# Substitutions in a nanobody against a putative pre-16S rRNA nuclease

The nanobody covers a surface of the putative pre-16S rRNA nuclease where a loop and a short strand lie beside helices and a second loop. This surface mixes aliphatic side chains with polar groups and a few charges. All structures and binding outcomes here come from computation, with none measured experimentally.

Target sequence: MSRILAIDYGKKRTGVAVTDVLQIIANGLTTVPTHQLLDFILKYVEKEPVERIIVGHPKQMNNQESENMRNIVPFVNQLRKKIPDIPVEFVDERFTSVLAHQAMLDGGLKKKDRQNKALVDEISATIILQSYLESKKYI

Starting nanobody: EVQLVESGGGLVQPGGSLTLSCAASGFDFGFYNMAWYRQAPGKKRELVAFINIIGLTYYMDSVKGRFTISRDNAKNSVYLQMNSLRAEDTAVYYCAASKFGLEDWSWGQGTLVTVSS

Folding the sequences together gives this model.
């Protein structure tokens, strides 16, 4: 058993989260410029044991995810070519940015921290990953 | 520097309840994931309950439905409500903290919980 990596793919910035090696805790890892995301993942999986990468799928209910999907699919195809031994899986994580902001309010984070875009992206990726871990438990 | 001070441990009968508290200082509490670990004699330290900076929780299977982790960011405190205690819950319980995004845990000194008739 090894880490699961989750990405909340964005046009400009991508939030990244990762589990521990026992897949118990989902934690934020980083936010990277999206054009650097492939290189980041390739370097990360050389250093850390990763058994699966999950990618958030449609961000909005209003069909705006169609534009983002045009960018995500080529990226995932490149990723699968470069690291064919690590499965890449899409998960449905609509409204993750709204949920991240609401969770930050419920957790008592201050306004300046809630406006930190990199932190929001990492929390969004963490929510995607936590939801995935919970869905595995009930399958 | 991270400081974690546990309290609330003691001797309790099977079926009883305890509330553990952890007072935290020396760091920006709202940016830290918090956890309770326990270690029984001759066993490895194990994660009991976890709560992240946004209130998402995890429980080990044997304590689900009996234990509740919570945090109060205004008081820099984390709690473990333990209900329906069993002899197997006997252990030293440790409060633990790790900055969001990191995996380095800081530990308190522990508080002993003994469940015995």
């Amino acid at each position: 058993m090894s880490r699961i990596l989750a990405i909340d793919y964005g046009k400009k910035r991508t939030g990244v989260a990762v589990t521990d090696v026992l897949q118990i805790i989902a934690n934020g890892l980083t936010t990277v410029p999206t054009h650097q995301l492939l290189d980041f993942i390739l370097k990360y999986v050389e250093k850390e044991p990763v058994e699966r990468i999950i990618v958030g799928h449609p961000k909005q209910m209003n069909n705006q995810e169609s534009e983002n999907m045009r960018n995500i699919v080529p990226f995932v195809n490149q990723l699968r070519k470069k690291i064919p031994d690590i499965p890449v899986e899409f998960v449905d994580e609509r409204f993750t940015s709204v949920l991240a902001h609401q969770a930050m309010l419920d957790g008592g984070l201050k306004k300046k921290d809630r406006q930190n875009k990199a932190l929001v992206d990492e929390i969004s990726a963490t929510i995607i990953l936590q939801s995935y871990l919970e869905s595995k438990k009930y399958i | 520097e991270v400081q974690l001070v546990e309290s609330g441990g003691g001797l309790v009968q099977p079926g009883g309840s305890l509330t553990l508290s952890c007072a935290a200082s020396g760091f920006d509490f709202g940016f830290y994931n918090m956890a309770w670990y326990r270690q029984a004699p001759g066993k490895k330290r194990e994660l009991v309950a976890f709560i992240n900076i946004i209130g998402l929780t995890y429980y080990m299977d044997s304590v689900k439905g009996r234990f509740t982790i919570s945090r109060d960011n205004a008081k820099n405190s984390v709690y473990l409500q333990m209900n329906s205690l069993r002899a197997e819950d006997t252990a030293v319980y440790y409060c633990a903290a790790s900055k969001f995004g990191l995996e380095d845990w800081s530990w308190g000194q522990g508080t002993l919980v003994t469940v015995s008739s």

Residues are numbered sequentially along each chain, without an antibody numbering scheme. Every substitution is in the binder, and each design is built on and compared with the current lead, initially the starting nanobody.

1. Binder Gly30, in CDR1, only grazes target Leu109. What is the expected effect of G30T on binding? It is likely comparable to the current lead, which stays in place. Thr30 finds no lasting contact with the target, so the added side chain seems to contribute little in this setting.

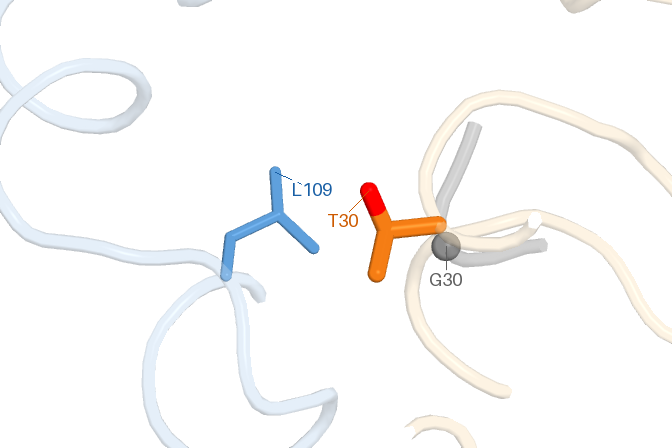
G30T is shown near target Leu109, with the old side chain in gray, the new one in orange and the target in blue. In every panel, a dashed line is a polar contact in that particular model; only those that persist from model to model count as bonds in the text.

2. Binder Phe50, in CDR2, rests against target Ile25. Would F50G make a stronger or a weaker candidate? Weaker, the prediction suggests, and the design is set aside. No reliable bound arrangement emerges, so there are no new contacts to inspect. Losing the ring may uncover a hydrophobic patch or loosen the binder locally, at least with the rest of the starting sequence unchanged.

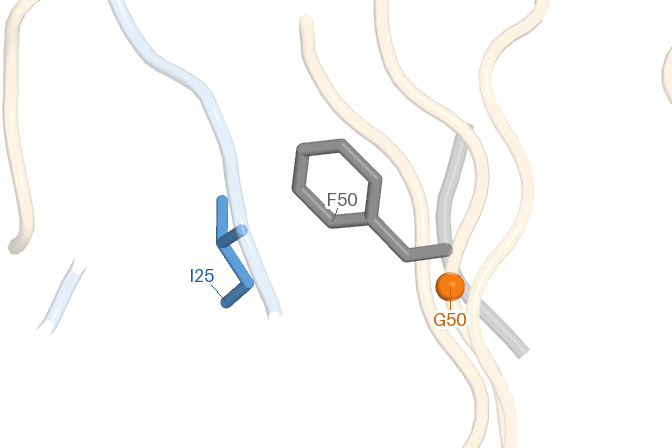
F50G is shown with target Ile25.

3. Binder Leu56, in CDR2, lies against target Gln130. What verdict does L56S earn? Neutral: predicted binding is flat, and leucine stays. Ser56 still touches Gln130, while binder Phe100 gains contact with target Asn27 and binder Leu47 loses target Ile25. The polar glutamine apparently has no particular need for a hydrophobic partner.

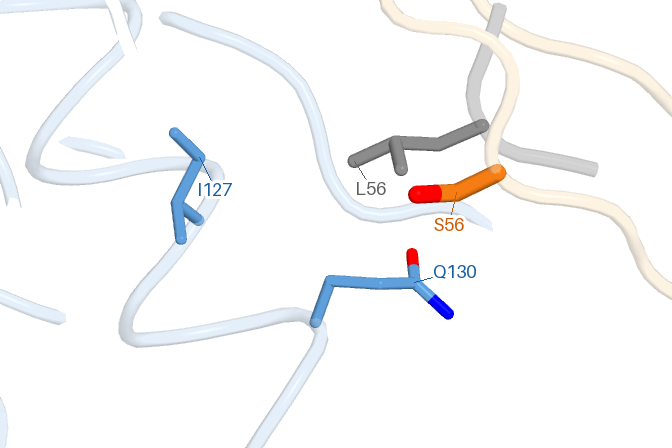
L56S is shown with target Ile127 and Gln130.

4. Binder Phe31, in CDR1, contacts target Leu109 and Asp113, while binder Phe50 meets target Ile25. Is F31L/F50G a poorer binder than the current lead? No, it is predicted to be far better, and it becomes the current lead. Leu31 keeps the Asp113 contact, Gly50 has no stable partner, and binder Tyr58 now reaches target Ile25. Removing both rings may let the binder settle differently. F50G alone scores worse, so its effect may depend on position 31, but without a design carrying only F31L, the gain belongs to the pair.

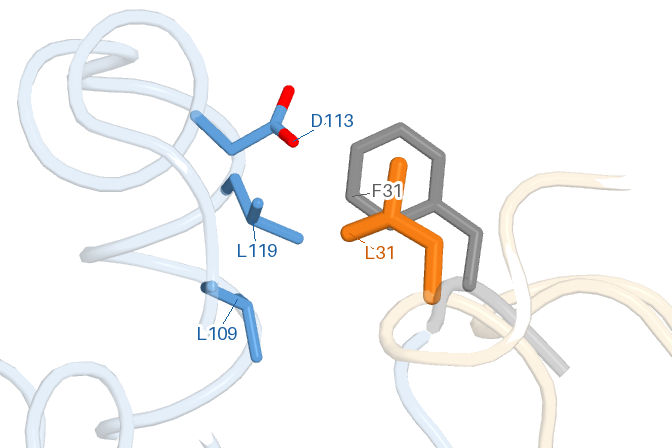
F31L is shown with target Leu109, Asp113 and Leu119.

5. Binder Tyr58, in CDR2, covers target Ile24 and Ile25, and binder Phe100, in CDR3, nestles among target Gly28, Leu119, Glu122 and Ile123. Does Y58K/F100L favour or disfavour binding? It strongly disfavours predicted binding and is dropped. The complex cannot be modelled with confidence. Leucine may fill the phenylalanine's site poorly, and lysine brings charge toward the isoleucines, but the two effects cannot be separated.

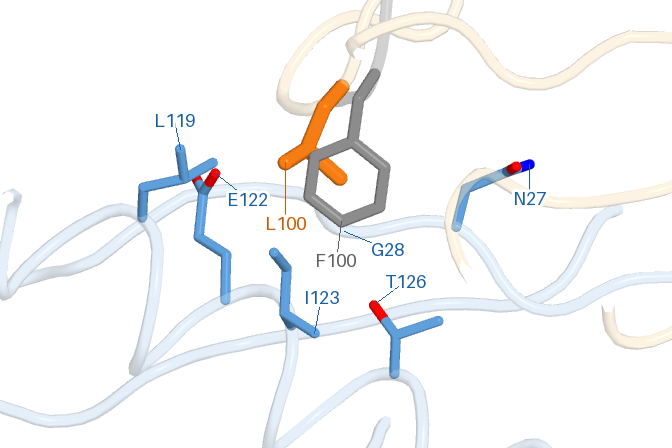
F100L is shown with target Asn27, Gly28, Leu119, Glu122, Ile123 and Thr126.

6. Binder Gly101, in CDR3, forms a backbone hydrogen bond with target Asn27. What binding outcome is expected for G101Y? It is likely to be severely impaired, so the current lead stands. The variant has no dependable placement on the target. A backbone hydrogen bond requires a close approach, which may leave no room for a tyrosine ring.

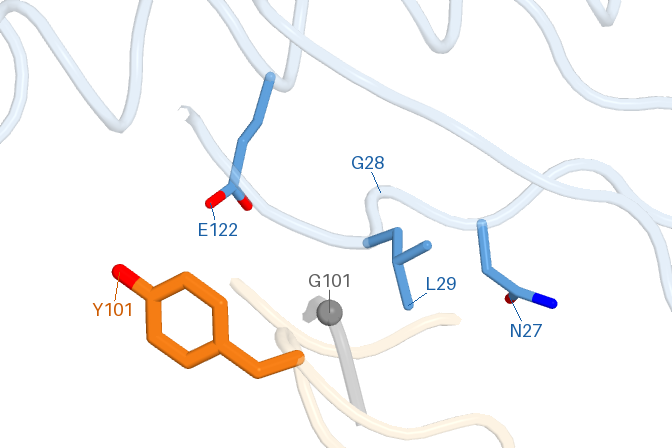
G101Y is shown with target Asn27, Gly28, Leu29 and Glu122.

7. G101A puts a methyl group on the same binder glycine, whose backbone bonds to target Asn27. Is this candidate stronger or weaker? Much weaker, by prediction, and glycine is retained. Again no convincing complex forms. Since even alanine is costly, the position probably needs either the absence of a side chain or a backbone conformation that glycine adopts most easily.

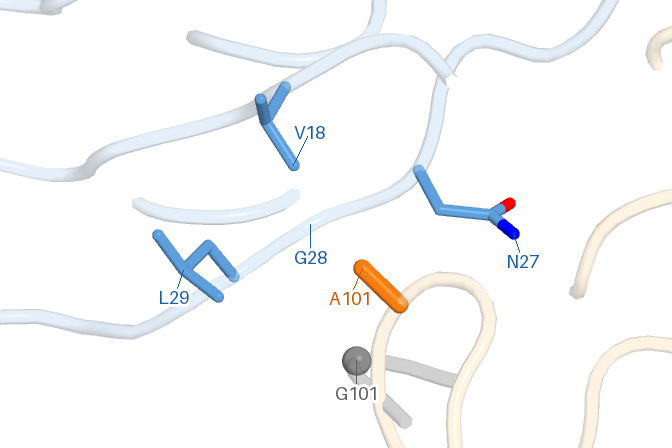
G101A is shown with target Val18, Asn27, Gly28 and Leu29.

8. Binder Tyr58 touches target Ile24 and Ile25, and binder Phe100 touches target Gly28, Leu119, Glu122 and Ile123. What is the verdict on Y58V/F100Y? Unfavourable: computed binding falls sharply, and neither substitution is kept. The bound geometry is uncertain. Valine has less reach than tyrosine, and a hydroxyl at position 100 could be crowded or buried without a partner, so either change might be responsible.

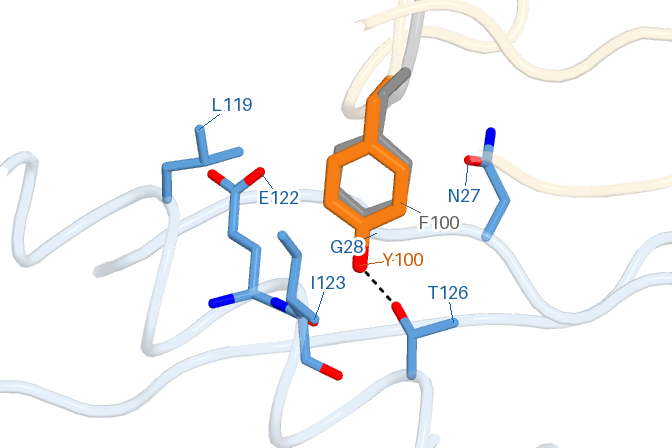
F100Y is shown with target Asn27, Gly28, Leu119, Glu122, Ile123 and Thr126.

9. Binder Leu102, in CDR3, hydrogen-bonds through its backbone to target Asn27, while binder Tyr58 sits on target Ile24 and Ile25. Is Y58K/L102S a poorer binder than the current lead? Yes, it is predicted to be poorer and is not carried forward. Lys58 keeps Ile24 but loses Ile25, and Ser102 preserves the backbone bond. Binder Phe100 gains target Asn27, and binder Trp105 gains target Ile25. These additions seem not to offset the loss of the larger nonpolar surfaces, though neither substitution can be singled out.

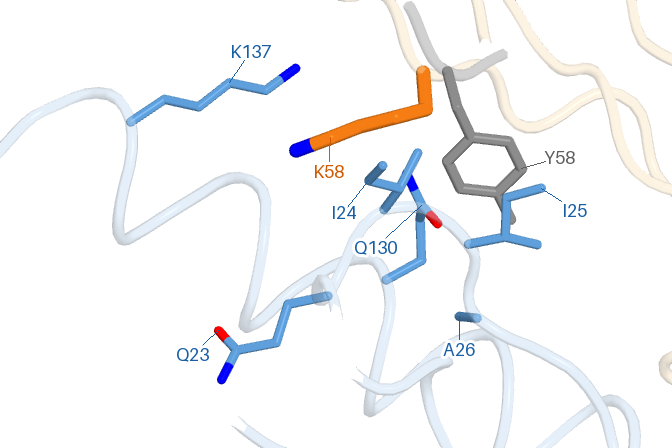
Y58K is shown with target Gln23, Ile24, Ile25, Ala26, Gln130 and Lys137.

10. L102G removes the side chain of binder Leu102, which meets target Asn27 through its backbone. Does this favour or disfavour binding? It disfavours modelled binding, and leucine remains. Gly102 makes the same hydrogen bond, so the contacts do not explain the decline. Leucine may help hold CDR3 in shape, which would also fit the result with serine in design 9.

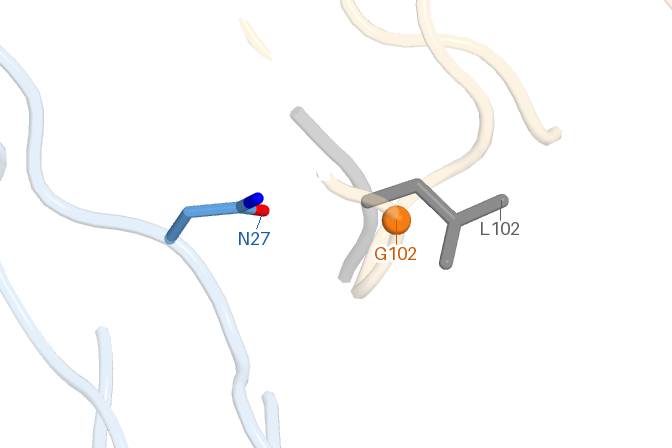
L102G is shown with target Asn27.

11. G101F places a nonpolar ring where the backbone of binder Gly101 bonds to target Asn27. How is binding expected to compare with the current lead? It is likely much impaired, and the design is discarded. No trustworthy binding mode is found. Phenylalanine, tyrosine and alanine all fare badly here, which suggests that the difficulty lies in replacing glycine at all.

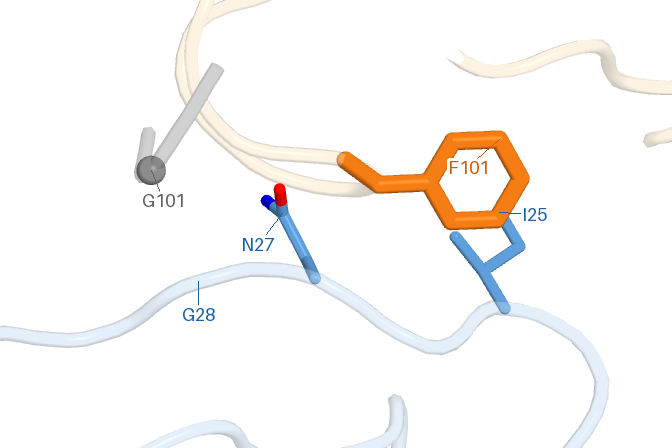
G101F is laid onto the earlier design's pose, with target Ile25, Asn27 and Gly28.

12. Binder Gly30 brushes target Leu109, and binder Asn52, in CDR2, only skims target Ala26 and Thr126. Would G30D/N52W be a stronger or a weaker candidate? Far weaker, it seems from the prediction, so the current lead holds. The binder's position is unresolved. Tryptophan may be too large for the space, or aspartate may be unwelcome near the leucine; this pair cannot tell us which.

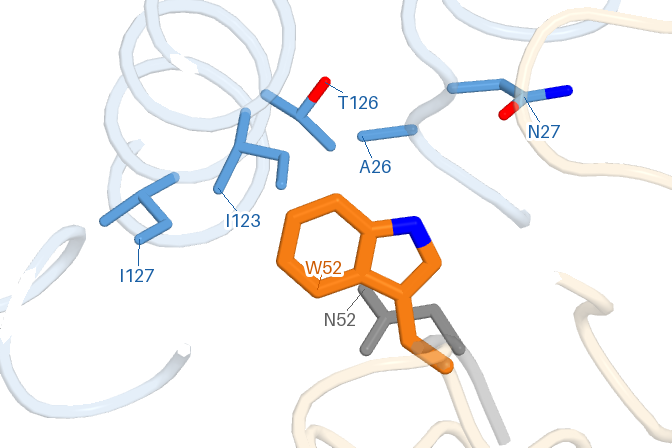
N52W is shown with target Ala26, Asn27, Ile123, Thr126 and Ile127.

13. Binder Gly30 still makes only glancing contact with target Leu109. What verdict does G30T earn on the current lead, which carries F31L/F50G? Favourable: predicted binding goes up, and this design becomes the current lead. Thr30 now packs against Leu109, a contact it lacks in design 1. The changes at positions 31 and 50 plausibly bring it within reach, showing how a substitution's value can depend on its surroundings.

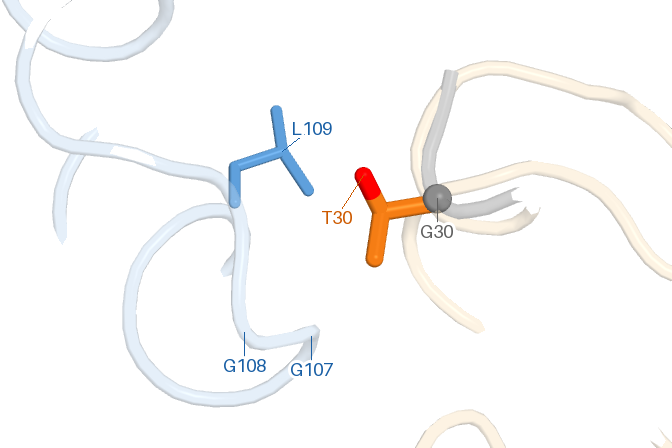
G30T is shown with target Gly107, Gly108 and Leu109.

14. Binder Ile53, in CDR2, presses against Ile123 on a target helix. Is I53Y a poorer binder than the current lead? Yes, it is predicted to be far poorer, and isoleucine stays. The variant yields no credible complex. A compact aliphatic side chain probably suits this hydrophobic contact better than a long aromatic one with a polar tip.

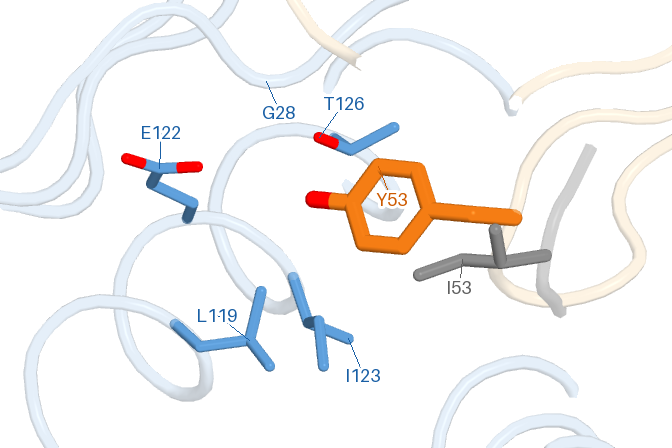
I53Y is shown with target Gly28, Leu119, Glu122, Ile123 and Thr126.

15. Binder Glu103, in CDR3, forms a salt bridge with target Arg3. Does E103P favour or disfavour binding? It heavily disfavours computed binding and is rejected. No bound structure is predicted reliably. Proline removes the negative charge and also restricts the backbone, so the loss could reflect the missing salt bridge, a distorted CDR3, or both.

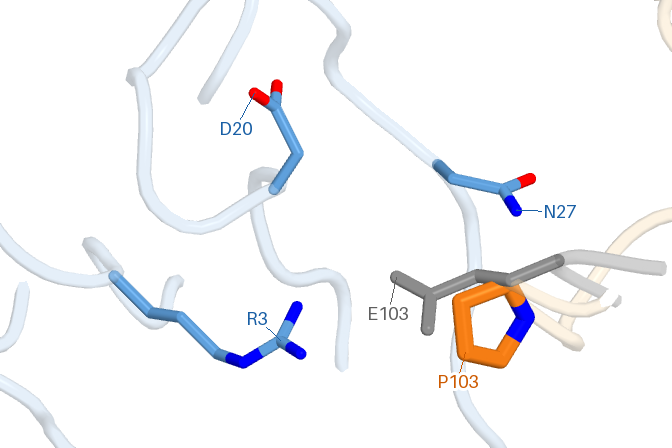
E103P is shown with target Arg3, Asp20 and Asn27.

16. Binder Thr30 leans on target Leu109. What is the expected outcome of T30I? Binding is likely greatly impaired, and threonine is kept. Ile30 contacts target Lys110 instead of Leu109. Both binder side chains branch near the backbone, but isoleucine is larger and lacks the hydroxyl, so it may fit less well against this target loop.

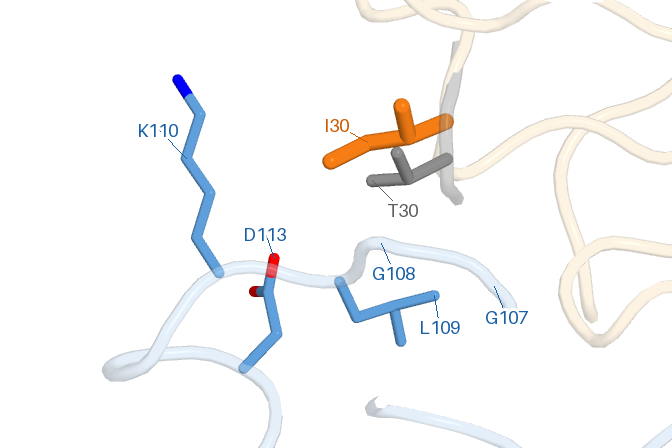
T30I is shown with target Gly107, Gly108, Leu109, Lys110 and Asp113.

17. In the current lead, binder Tyr58 contacts target Ile24 and Ile25 and hydrogen-bonds to the backbone of target Ala26. Would Y58R be a stronger or a weaker candidate? Much stronger, by prediction, and it becomes the current lead. Arg58 hydrogen-bonds to the backbone of target Gln23 and lies along target Gln23, Ile24 and Leu133. Binder Asn52 takes up a bond to the Ala26 backbone, while binder Thr30 gains target Gly108 and binder Asn33 gains target Ile25. Binder Leu47 and Ile54 lose target Ile25 and Ile123 respectively, and binder Lys64 no longer sits near the like charge of target Lys137. Arginine's reach and hydrogen-bonding head probably underlie the gain. Charge alone may not suffice, since lysine makes no such bond in design 9, although it is only ever tested alongside another substitution.

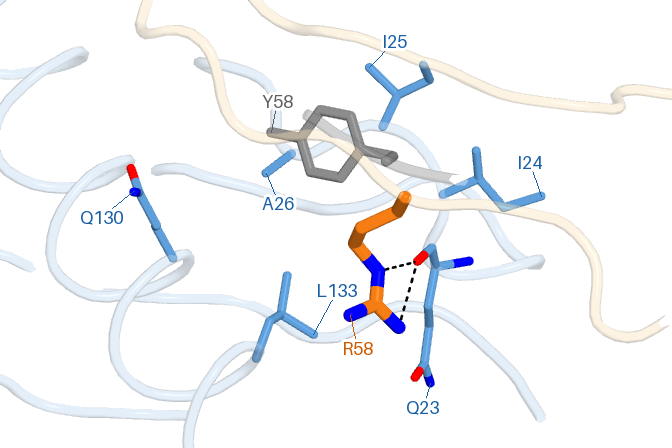
Y58R is shown with target Gln23, Ile24, Ile25, Ala26, Gln130 and Leu133.

The best design overall is design 17, which carries G30T/F31L/F50G/Y58R. It is predicted to bind far better than the starting nanobody, and its interface is modelled with confidence.

Final nanobody: EVQLVESGGGLVQPGGSLTLSCAASGFDFTLYNMAWYRQAPGKKRELVAGINIIGLTRYMDSVKGRFTISRDNAKNSVYLQMNSLRAEDTAVYYCAASKFGLEDWSWGQGTLVTVSS

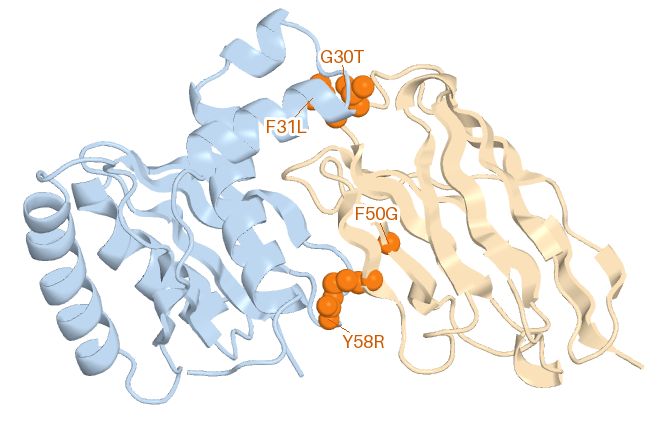
The final complex is shown with the target in pale blue, the binder in pale orange and the side chains that differ from the start as orange spheres.

The predictions favour a binder whose CDR3 lies close against the target strand around Asn27. Binder Phe100 fits between that strand and target Leu119, Glu122, Ile123 and Thr126, and the backbones of binder Gly101 and Leu102 bond to Asn27. Glycine is preferred at 101, leucine at 102, and glutamate at 103, opposite target Arg3. Phenylalanine is the safest choice at 100, although its replacements appear only in paired substitutions.

In CDR2, the predictions favour compact hydrophobic packing from Ile53 against target Ile123, and arginine at 58 to reach the target loop at Gln23 and Ile24. Binder position 56 accepts either leucine or serine. In CDR1, they favour threonine at 30 against target Leu109, in combination with leucine at 31 and glycine at CDR2 position 50. Binder Asn33, Asn52 and Asn73 supply modelled hydrogen bonds and Ile54 adds helix packing, but none is tested alone.

The predictions argue against a side chain at binder position 101, glycine at 102, proline at 103, tyrosine at 53, isoleucine at 30, the G30D/N52W pair, and F50G on its own. Overall, they favour close backbone contact at the target strand, hydrophobic side chains sized to their sites, and polar groups that can reach the target's exposed backbone.